# Side-chain substitutions in a minibinder for a bacterial purine nucleoside phosphorylase

The binder covers a patch of bacterial purine nucleoside phosphorylase formed by two helical segments and a neighboring loop. Hydrophobic side chains lie among lysines and acidic residues on the helices, while the loop presents threonine, proline and leucine. The binder, 63 residues long, lays two helices across this surface.

Target sequence: MKKKLLISSCLIGENVKYNGKNNLIDLTQLREKYELIPFCPEVAGGLPTPRPPSEIISTTPLKLINCQGEDVTDNFIKGAKKTVDLVKKEGIKKALLKANSPSCSSTFVYDGTFSGKLIKGKGVTTLFLEEIGVEVFDENSKFWL

Starting binder sequence: KITKKEKEELLEINREIAKRILRILLKLLWKAKSEEEHEKIYKLILQNNEKHSKIREIIEKLQ

Predicted structure:
């Protein structure tokens, strides 16, 4: 019986990116090794598709702003909390989440200036998952190969 | 009057407290068994974040 893997919905081809597109990757070897459990924390947190893109202003305390200046912090916290609930329910220990996302990134996030500049940092959902012991990887890690 | 070093120390204390409280709340959320417990802990996560954001604003305005 395959272990379950949490995966960002956009990586399996769901059109849930902020711009309504996806980030489909080659799933062949992932599906051989894992039962894939897709989830989009931003949508689960009540953000629409499409939506203005958001960047992290601060992680402690958390603050996120979209490009229209709206505070979306509570939406990201809600999505992260629902993701914790899902991994608890399904017994998930590992996640493959989208790189550079203010929700999902495990490596780099945009710096909050809406200028395209990446800095080291973690998305809100990744922060919550790592605190409860879930390992988080992005698609650049290629950990399943 | 507050020095730049003192302001930075207060900001660091505020960040560390917010982080440690969040860590506690996430562990409690993991152990929660009822919808009532989940909702209460979720509200505390939001409140922890809001209060420390306000504290940060106060510290940043000190002269």

All structures and binding effects described here are computed, not measured. Each variant is built from, and compared with, the best design so far, called the baseline.

## Contacts across the target's helices and loop

The first variant, p.Leu29Asn, replaces a leucine in binder helix 1 that rests against target Lys81. It is predicted to be severely damaging, and no reliable binding arrangement emerges. A short, polar amide is probably a poor partner for the hydrocarbon stem of the lysine.

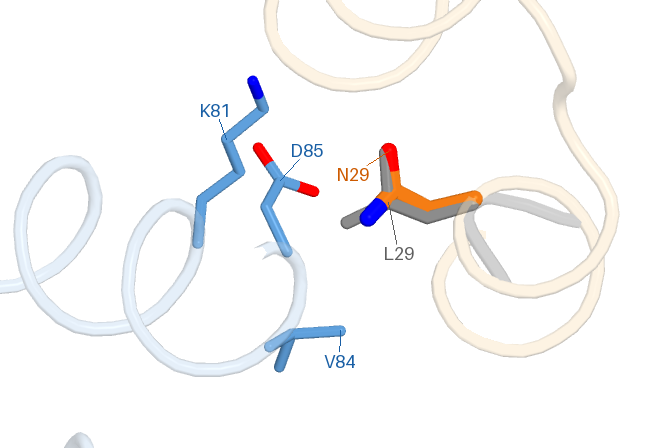
Substitution p.Leu29Asn is overlaid on the baseline pose, with the old side chain gray, the new one orange, and target Lys81, Val84 and Asp85 blue. The close-ups each come from a single predicted structure, whose polar contacts are dashed; a bond that most other predictions lack is treated as absent in the text.

In p.Lys31Trp + p.Leu46Arg, the original lysine grazes target Lys88, while the leucine, in helix 2, lies against target Asp74 and Ile77. The pair ranks far lower and cannot be placed with confidence. A charge beside the isoleucine may be costly, but the two effects cannot be separated.

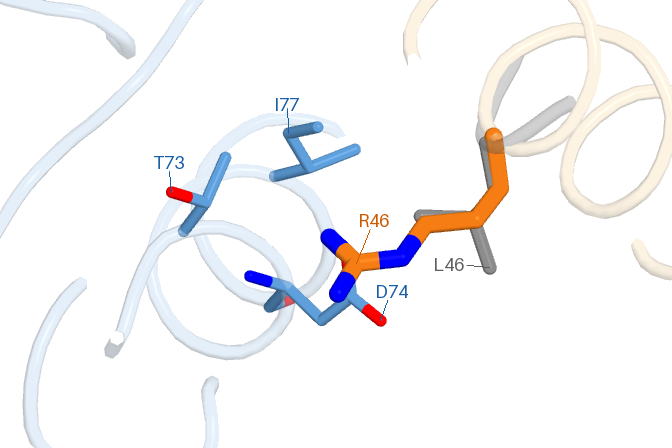
Substitution p.Leu46Arg is overlaid on the baseline pose beside target Thr73, Asp74 and Ile77.

Variant p.Asn49Ala shortens a helix 2 residue that touches target Pro61, Leu62 and Ile77 and hydrogen-bonds to the Leu62 backbone. It is expected to reduce affinity sharply. The complex becomes uncertain, plausibly because a methyl group cannot supply that bond.

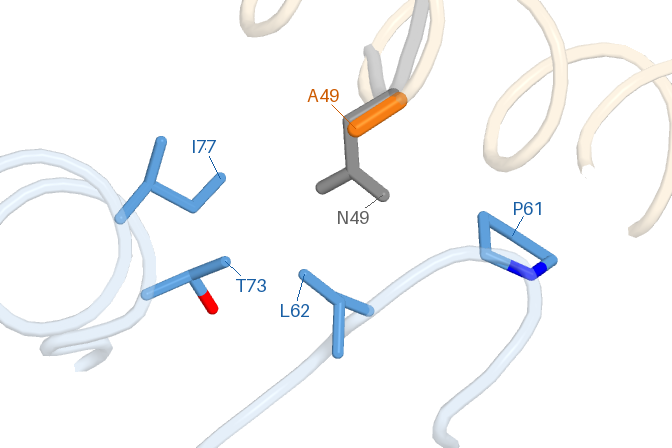
Target Pro61, Leu62, Thr73 and Ile77 surround p.Asn49Ala, overlaid on the baseline pose.

One turn along, p.His52Ile changes a residue that leans on target Pro61. This variant is predicted to bind far better and becomes the baseline. Isoleucine keeps the proline contact, and binder Leu29 gains one with target Val84. An aliphatic side chain probably suits the nonpolar proline ring better than a polar imidazole does.

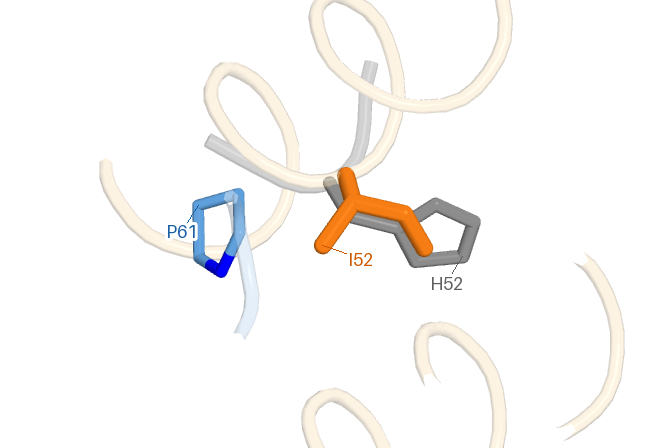
Substitution p.His52Ile appears beside target Pro61.

Binder Leu29 now touches target Lys81 and Val84, and its backbone hydrogen-bonds to target Lys88. On this baseline, p.Leu29Tyr ranks far lower. No dependable complex results, so there are no new contacts to explain why.

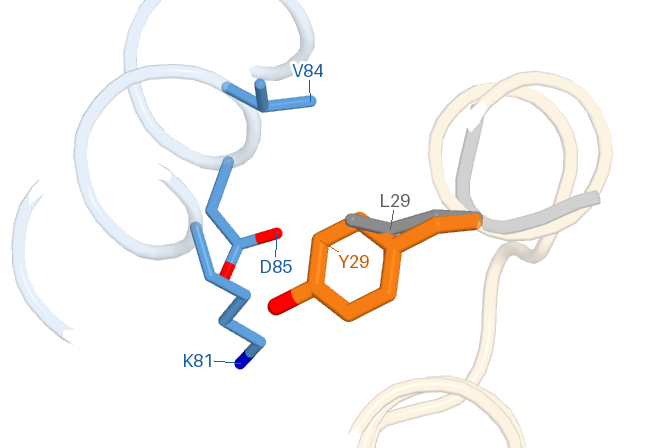
Substitution p.Leu29Tyr is overlaid on the baseline pose near target Lys81, Val84 and Asp85.

## The edge beside target Thr60

Variant p.Gln47Glu + p.Arg56Gln alters helix 2, where the glutamine has no lasting target contact and the arginine lies against target Pro61. The predicted effect is positive, and both substitutions join the baseline. Binder Glu47 also lacks a steady partner, and Gln56 only brushes target Thr60 and Pro61. Less positive charge may help near a lysine-rich surface, but the contacts offer no clear explanation, and neither substitution can be credited alone.

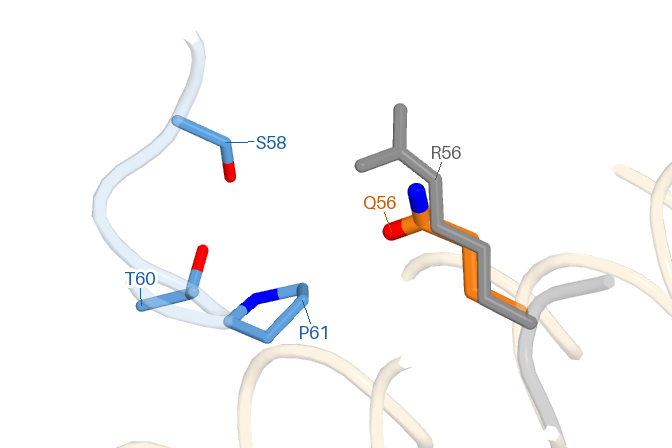
Substitution p.Arg56Gln is shown with target Ser58, Thr60 and Pro61.

In helix 1, p.Arg15His replaces an arginine lying against target Thr60. The variant is predicted to bind much worse. Histidine keeps the contact and adds a hydrogen bond to the threonine's backbone, but binder Ala18 loses touch with that residue. The shorter side chain may shift the helix, showing how a new bond can accompany a poorer fit.

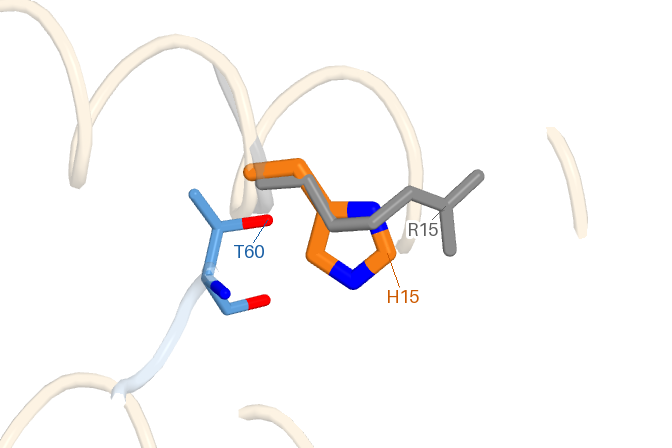
Substitution p.Arg15His appears next to target Thr60.

## The regions around target Lys88 and Leu62

Variant p.Trp30Lys + p.Asn49Phe changes both binder helices. The tryptophan contacts target Lys88 and Ile132, with a backbone hydrogen bond to that lysine, and the asparagine bonds to target Leu62. The predicted effect is strongly negative, leaving the binder without a clear placement. Lost nonpolar surface, the missing amide or both could be responsible.

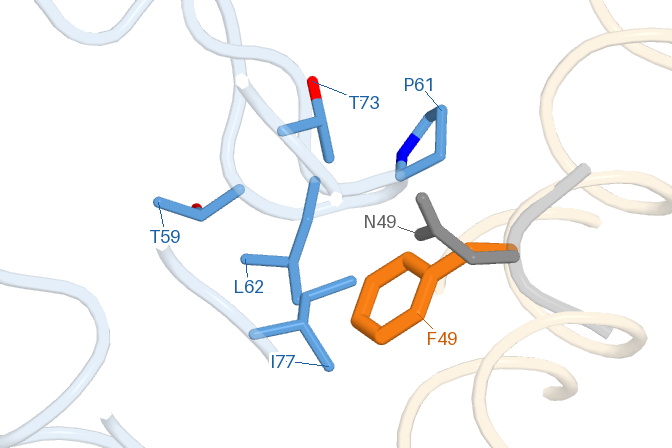
Substitution p.Asn49Phe is overlaid on the baseline pose among target Thr59, Pro61, Leu62, Thr73 and Ile77.

The single substitution p.Trp30Glu exchanges the ring beside target Lys88 and Ile132 for an acid. It ranks far lower. The backbone hydrogen bond survives, but packing against both residues disappears, as does the contact of binder Ala18 with target Thr60. The site appears to value a broad nonpolar surface above a charge complementary to lysine.

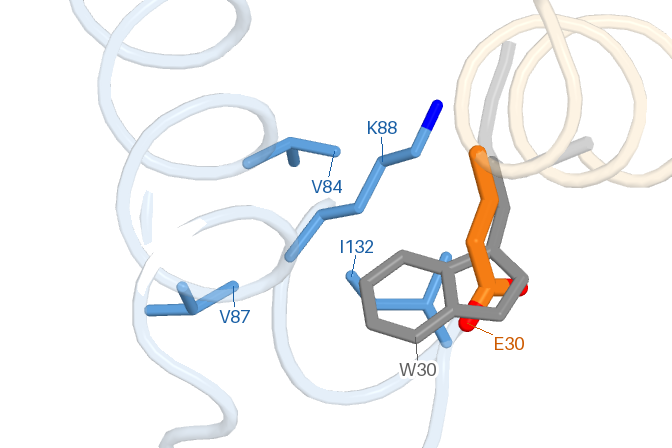
Substitution p.Trp30Glu is shown with target Val84, Val87, Lys88 and Ile132.

On the present baseline, p.Asn49Ala again removes the amide that bonds to the backbone of target Leu62. It is predicted to be highly damaging, with no trustworthy complex. The substitutions adopted in between evidently do not compensate.

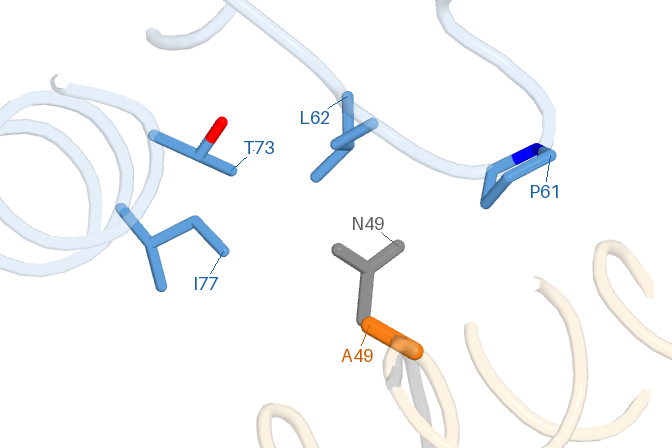
Substitution p.Asn49Ala is overlaid on the baseline pose near target Pro61, Leu62, Thr73 and Ile77.

Variant p.His38Tyr enlarges a helix 2 residue that only skims target Asp85 and Lys88. A large reduction in affinity is expected. Tyrosine settles against the aspartate and hydrogen-bonds to the lysine, and binder Ile52 reaches target Thr60. However, binder Ala18 and Leu46 lose their respective contacts with target Thr60 and Asp74, suggesting that the larger ring disturbs the seating of both helices.

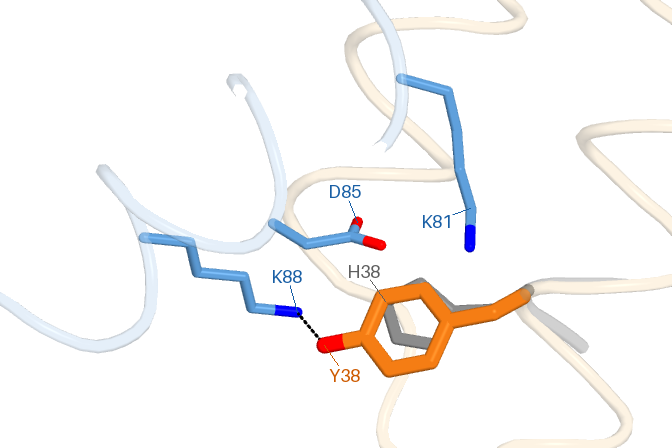
Substitution p.His38Tyr appears with target Lys81, Asp85 and Lys88.

In p.His38Lys + p.Asn49Lys, lysines replace that lightly engaged histidine and the asparagine bonded to target Leu62. The variant ranks far below the baseline, and its position on the target is unresolved. Lysine is probably too long to reproduce the asparagine's bond, although repulsion between binder Lys38 and target Lys88 could also contribute.

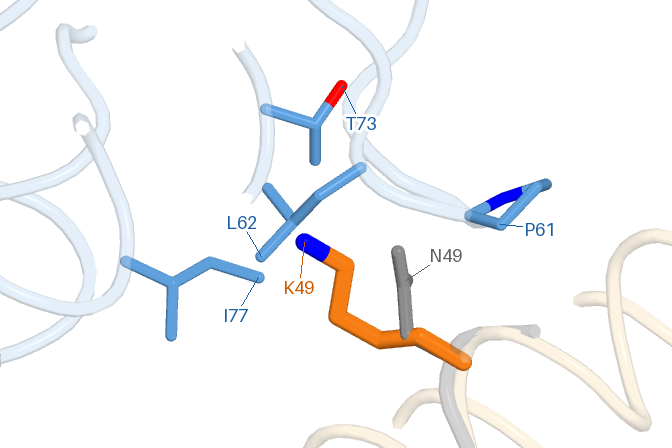
Target Pro61, Leu62, Thr73 and Ile77 frame p.Asn49Lys, overlaid on the baseline pose.

## The helix bearing target Phe128 and Glu131

Variant p.Leu26Phe alters a helix 1 leucine nestled against target Phe128 and Glu131. It is predicted to bind far worse and yields no convincing complex. Both side chains are hydrophobic, so the bulk or flat shape of the ring is the likely difficulty.

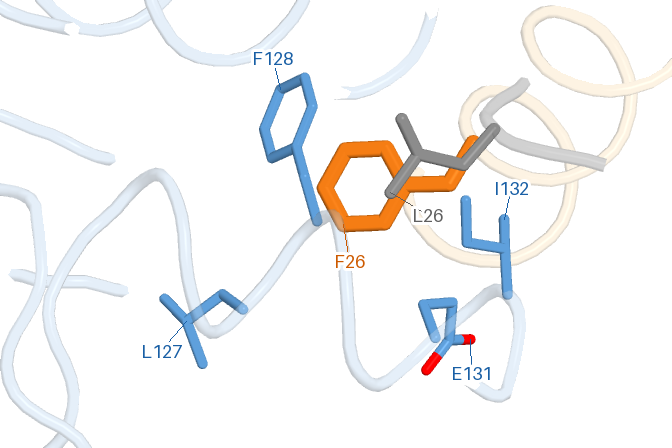
Substitution p.Leu26Phe is shown with target Leu127, Phe128, Glu131 and Ile132.

A turn earlier, p.Leu22Asp replaces another leucine in contact with target Phe128. The predicted effect is heavily negative, and the binding arrangement is again uncertain. A carboxylate would presumably have to shed water beside the aromatic ring without gaining a polar partner.

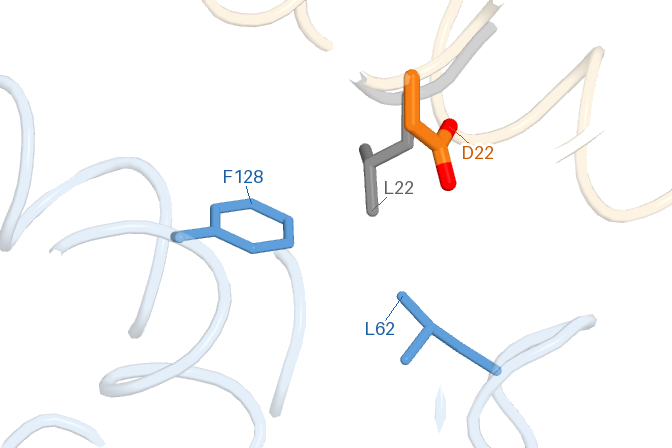
Substitution p.Leu22Asp is overlaid on the baseline pose beside target Leu62 and Phe128.

In p.Arg23Asp + p.Gln56Val, the original arginine forms a salt bridge with target Glu131, while the glutamine lightly touches target Thr60 and Pro61. The combination is expected to reduce affinity greatly. Binder Asp23 puts a negative charge beside the glutamate, Val56 rests on the proline, and Ala18 parts from the threonine. Charge repulsion is the most plausible cause, though the valine's effect is not isolated.

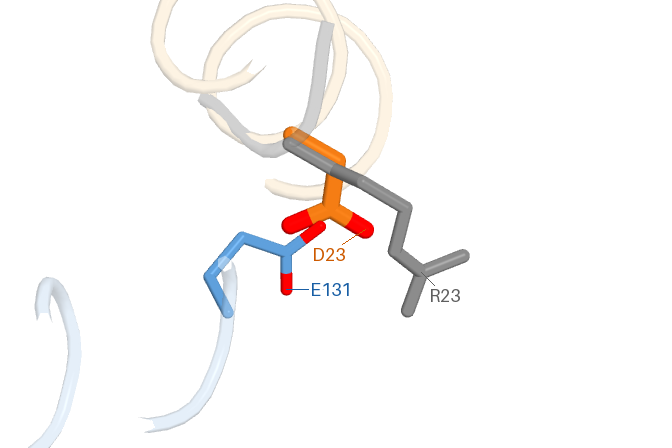
Substitution p.Arg23Asp appears beside target Glu131.

## The helix bearing target Ile77 and Lys81, and its flanks

Variant p.Leu46Phe places a ring where leucine meets target Asp74 and Ile77. It ranks much lower. Phenylalanine retains only the aspartate contact, and binder Ala18 separates from target Thr60. The branched leucine seems to fit against the isoleucine in a way that the ring cannot.

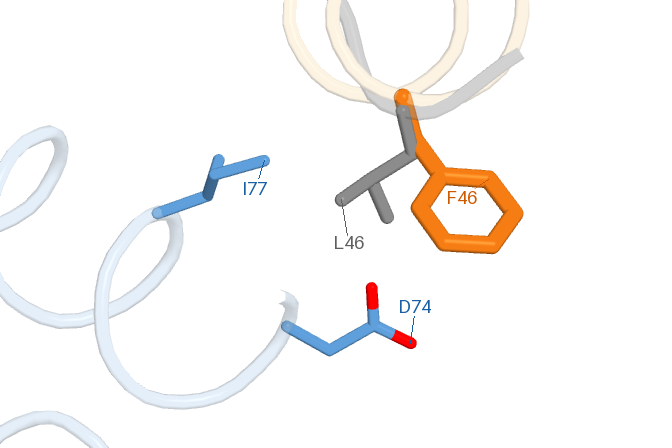
Substitution p.Leu46Phe is shown with target Asp74 and Ile77.

With p.Lys27Glu + p.Asn49His, the residues replaced are a lysine at the fringe of target Glu131 and the asparagine bonded to target Leu62. The pair is predicted to be very damaging, and no reliable placement is found. Histidine can form hydrogen bonds but may lack the necessary geometry, while the new glutamate may repel the target's.

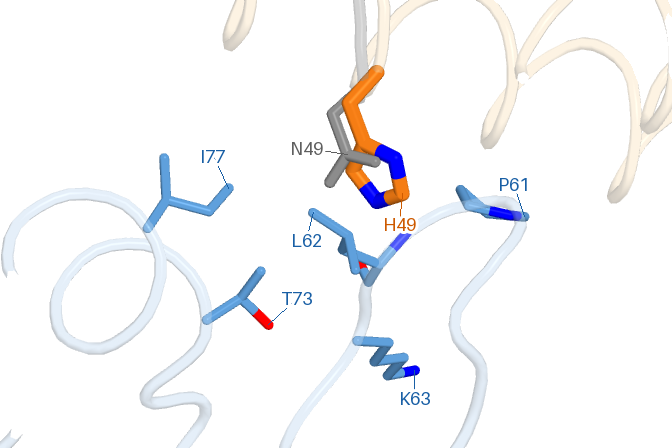
Substitution p.Asn49His is overlaid on the baseline pose among target Pro61, Leu62, Lys63, Thr73 and Ile77.

On the present baseline, p.Leu29Tyr again replaces the leucine touching target Lys81 and Val84. It is predicted to be advantageous and is carried forward. Tyrosine keeps both contacts and also lies against target Asp85, forming a hydrogen bond with it, while binder Trp30 gains contact with target Val84. The ring probably preserves nonpolar packing while delivering a hydroxyl to the acid. Yet the same substitution ranks far lower without p.Gln47Glu + p.Arg56Gln, a difference that the contacts do not explain.

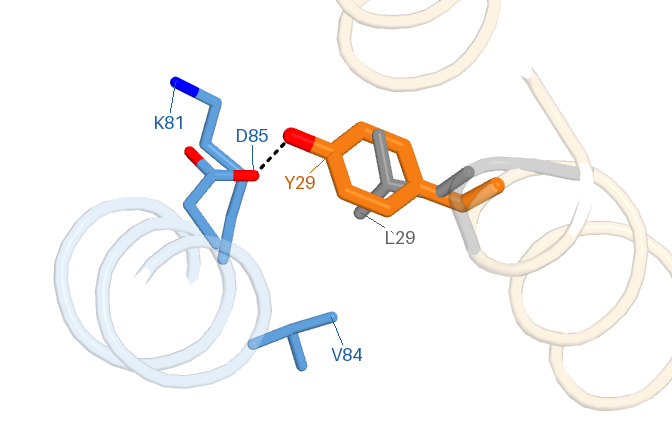
Substitution p.Leu29Tyr appears with target Lys81, Val84 and Asp85.

Variant p.Trp30Glu + p.Asn49Ala removes the tryptophan that now spans target Val84, Lys88 and Ile132, along with the amide bonded to target Leu62. It is predicted to bind far worse, with no well-defined complex. This agrees with the effect of each substitution alone on earlier baselines.

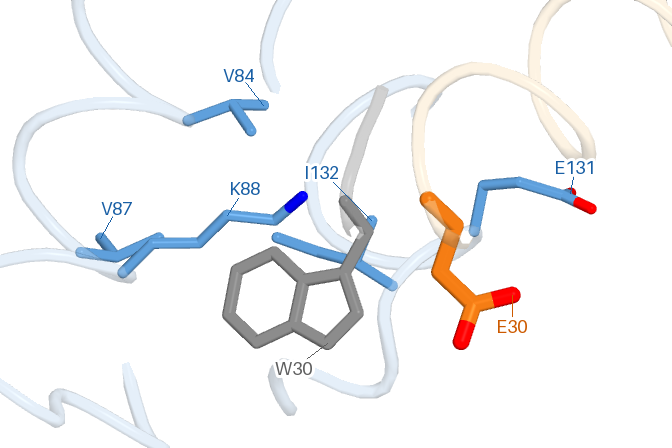
Substitution p.Trp30Glu is shown with target Val84, Val87, Lys88, Glu131 and Ile132.

## The interface as a whole

The best design carries p.Leu29Tyr + p.Gln47Glu + p.His52Ile + p.Arg56Gln. It ranks far higher than the start, and its interface is predicted with confidence.

Final binder sequence: KITKKEKEELLEINREIAKRILRILLKLYWKAKSEEEHEKIYKLILENNEKISKIQEIIEKLQ

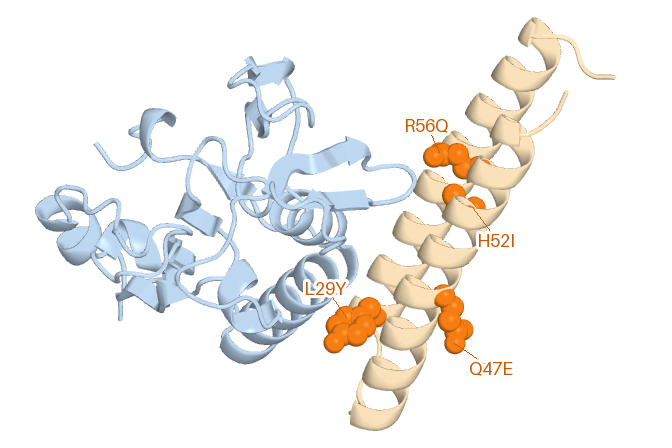
The final complex shows the target in pale blue and the binder in pale orange, with side chains that differ from the start as orange spheres.

Against the target's helices, the predictions favor closely fitted hydrophobic side chains: binder Leu22 and Leu26 against target Phe128, binder Leu46 against target Ile77, and binder Trp30 across target Val84, Lys88 and Ile132. Binder Tyr42 covers target Lys78 and Lys81, although no variant tests it. At the target's loop, they favor binder Ile52 on the proline and binder Asn49, whose compact amide bonds to the backbone of target Leu62.

Around this core, the preferred binder keeps Arg15 beside target Thr60 and offers the positive charges of Arg23 and Lys27 to target Glu131. Binder Tyr29 adds a hydrogen bond to target Asp85, but is favored only in the design that also has Glu47 and Gln56.

The predictions argue against replacing the hydrophobic contacts with charged or small polar residues, giving up binder Asn49, or setting an acid opposite target Glu131. They also disfavor phenylalanine at binder positions 26 and 46 and tyrosine at 38. On this surface, an added contact appears worthwhile only when the rest of the interface keeps its fit.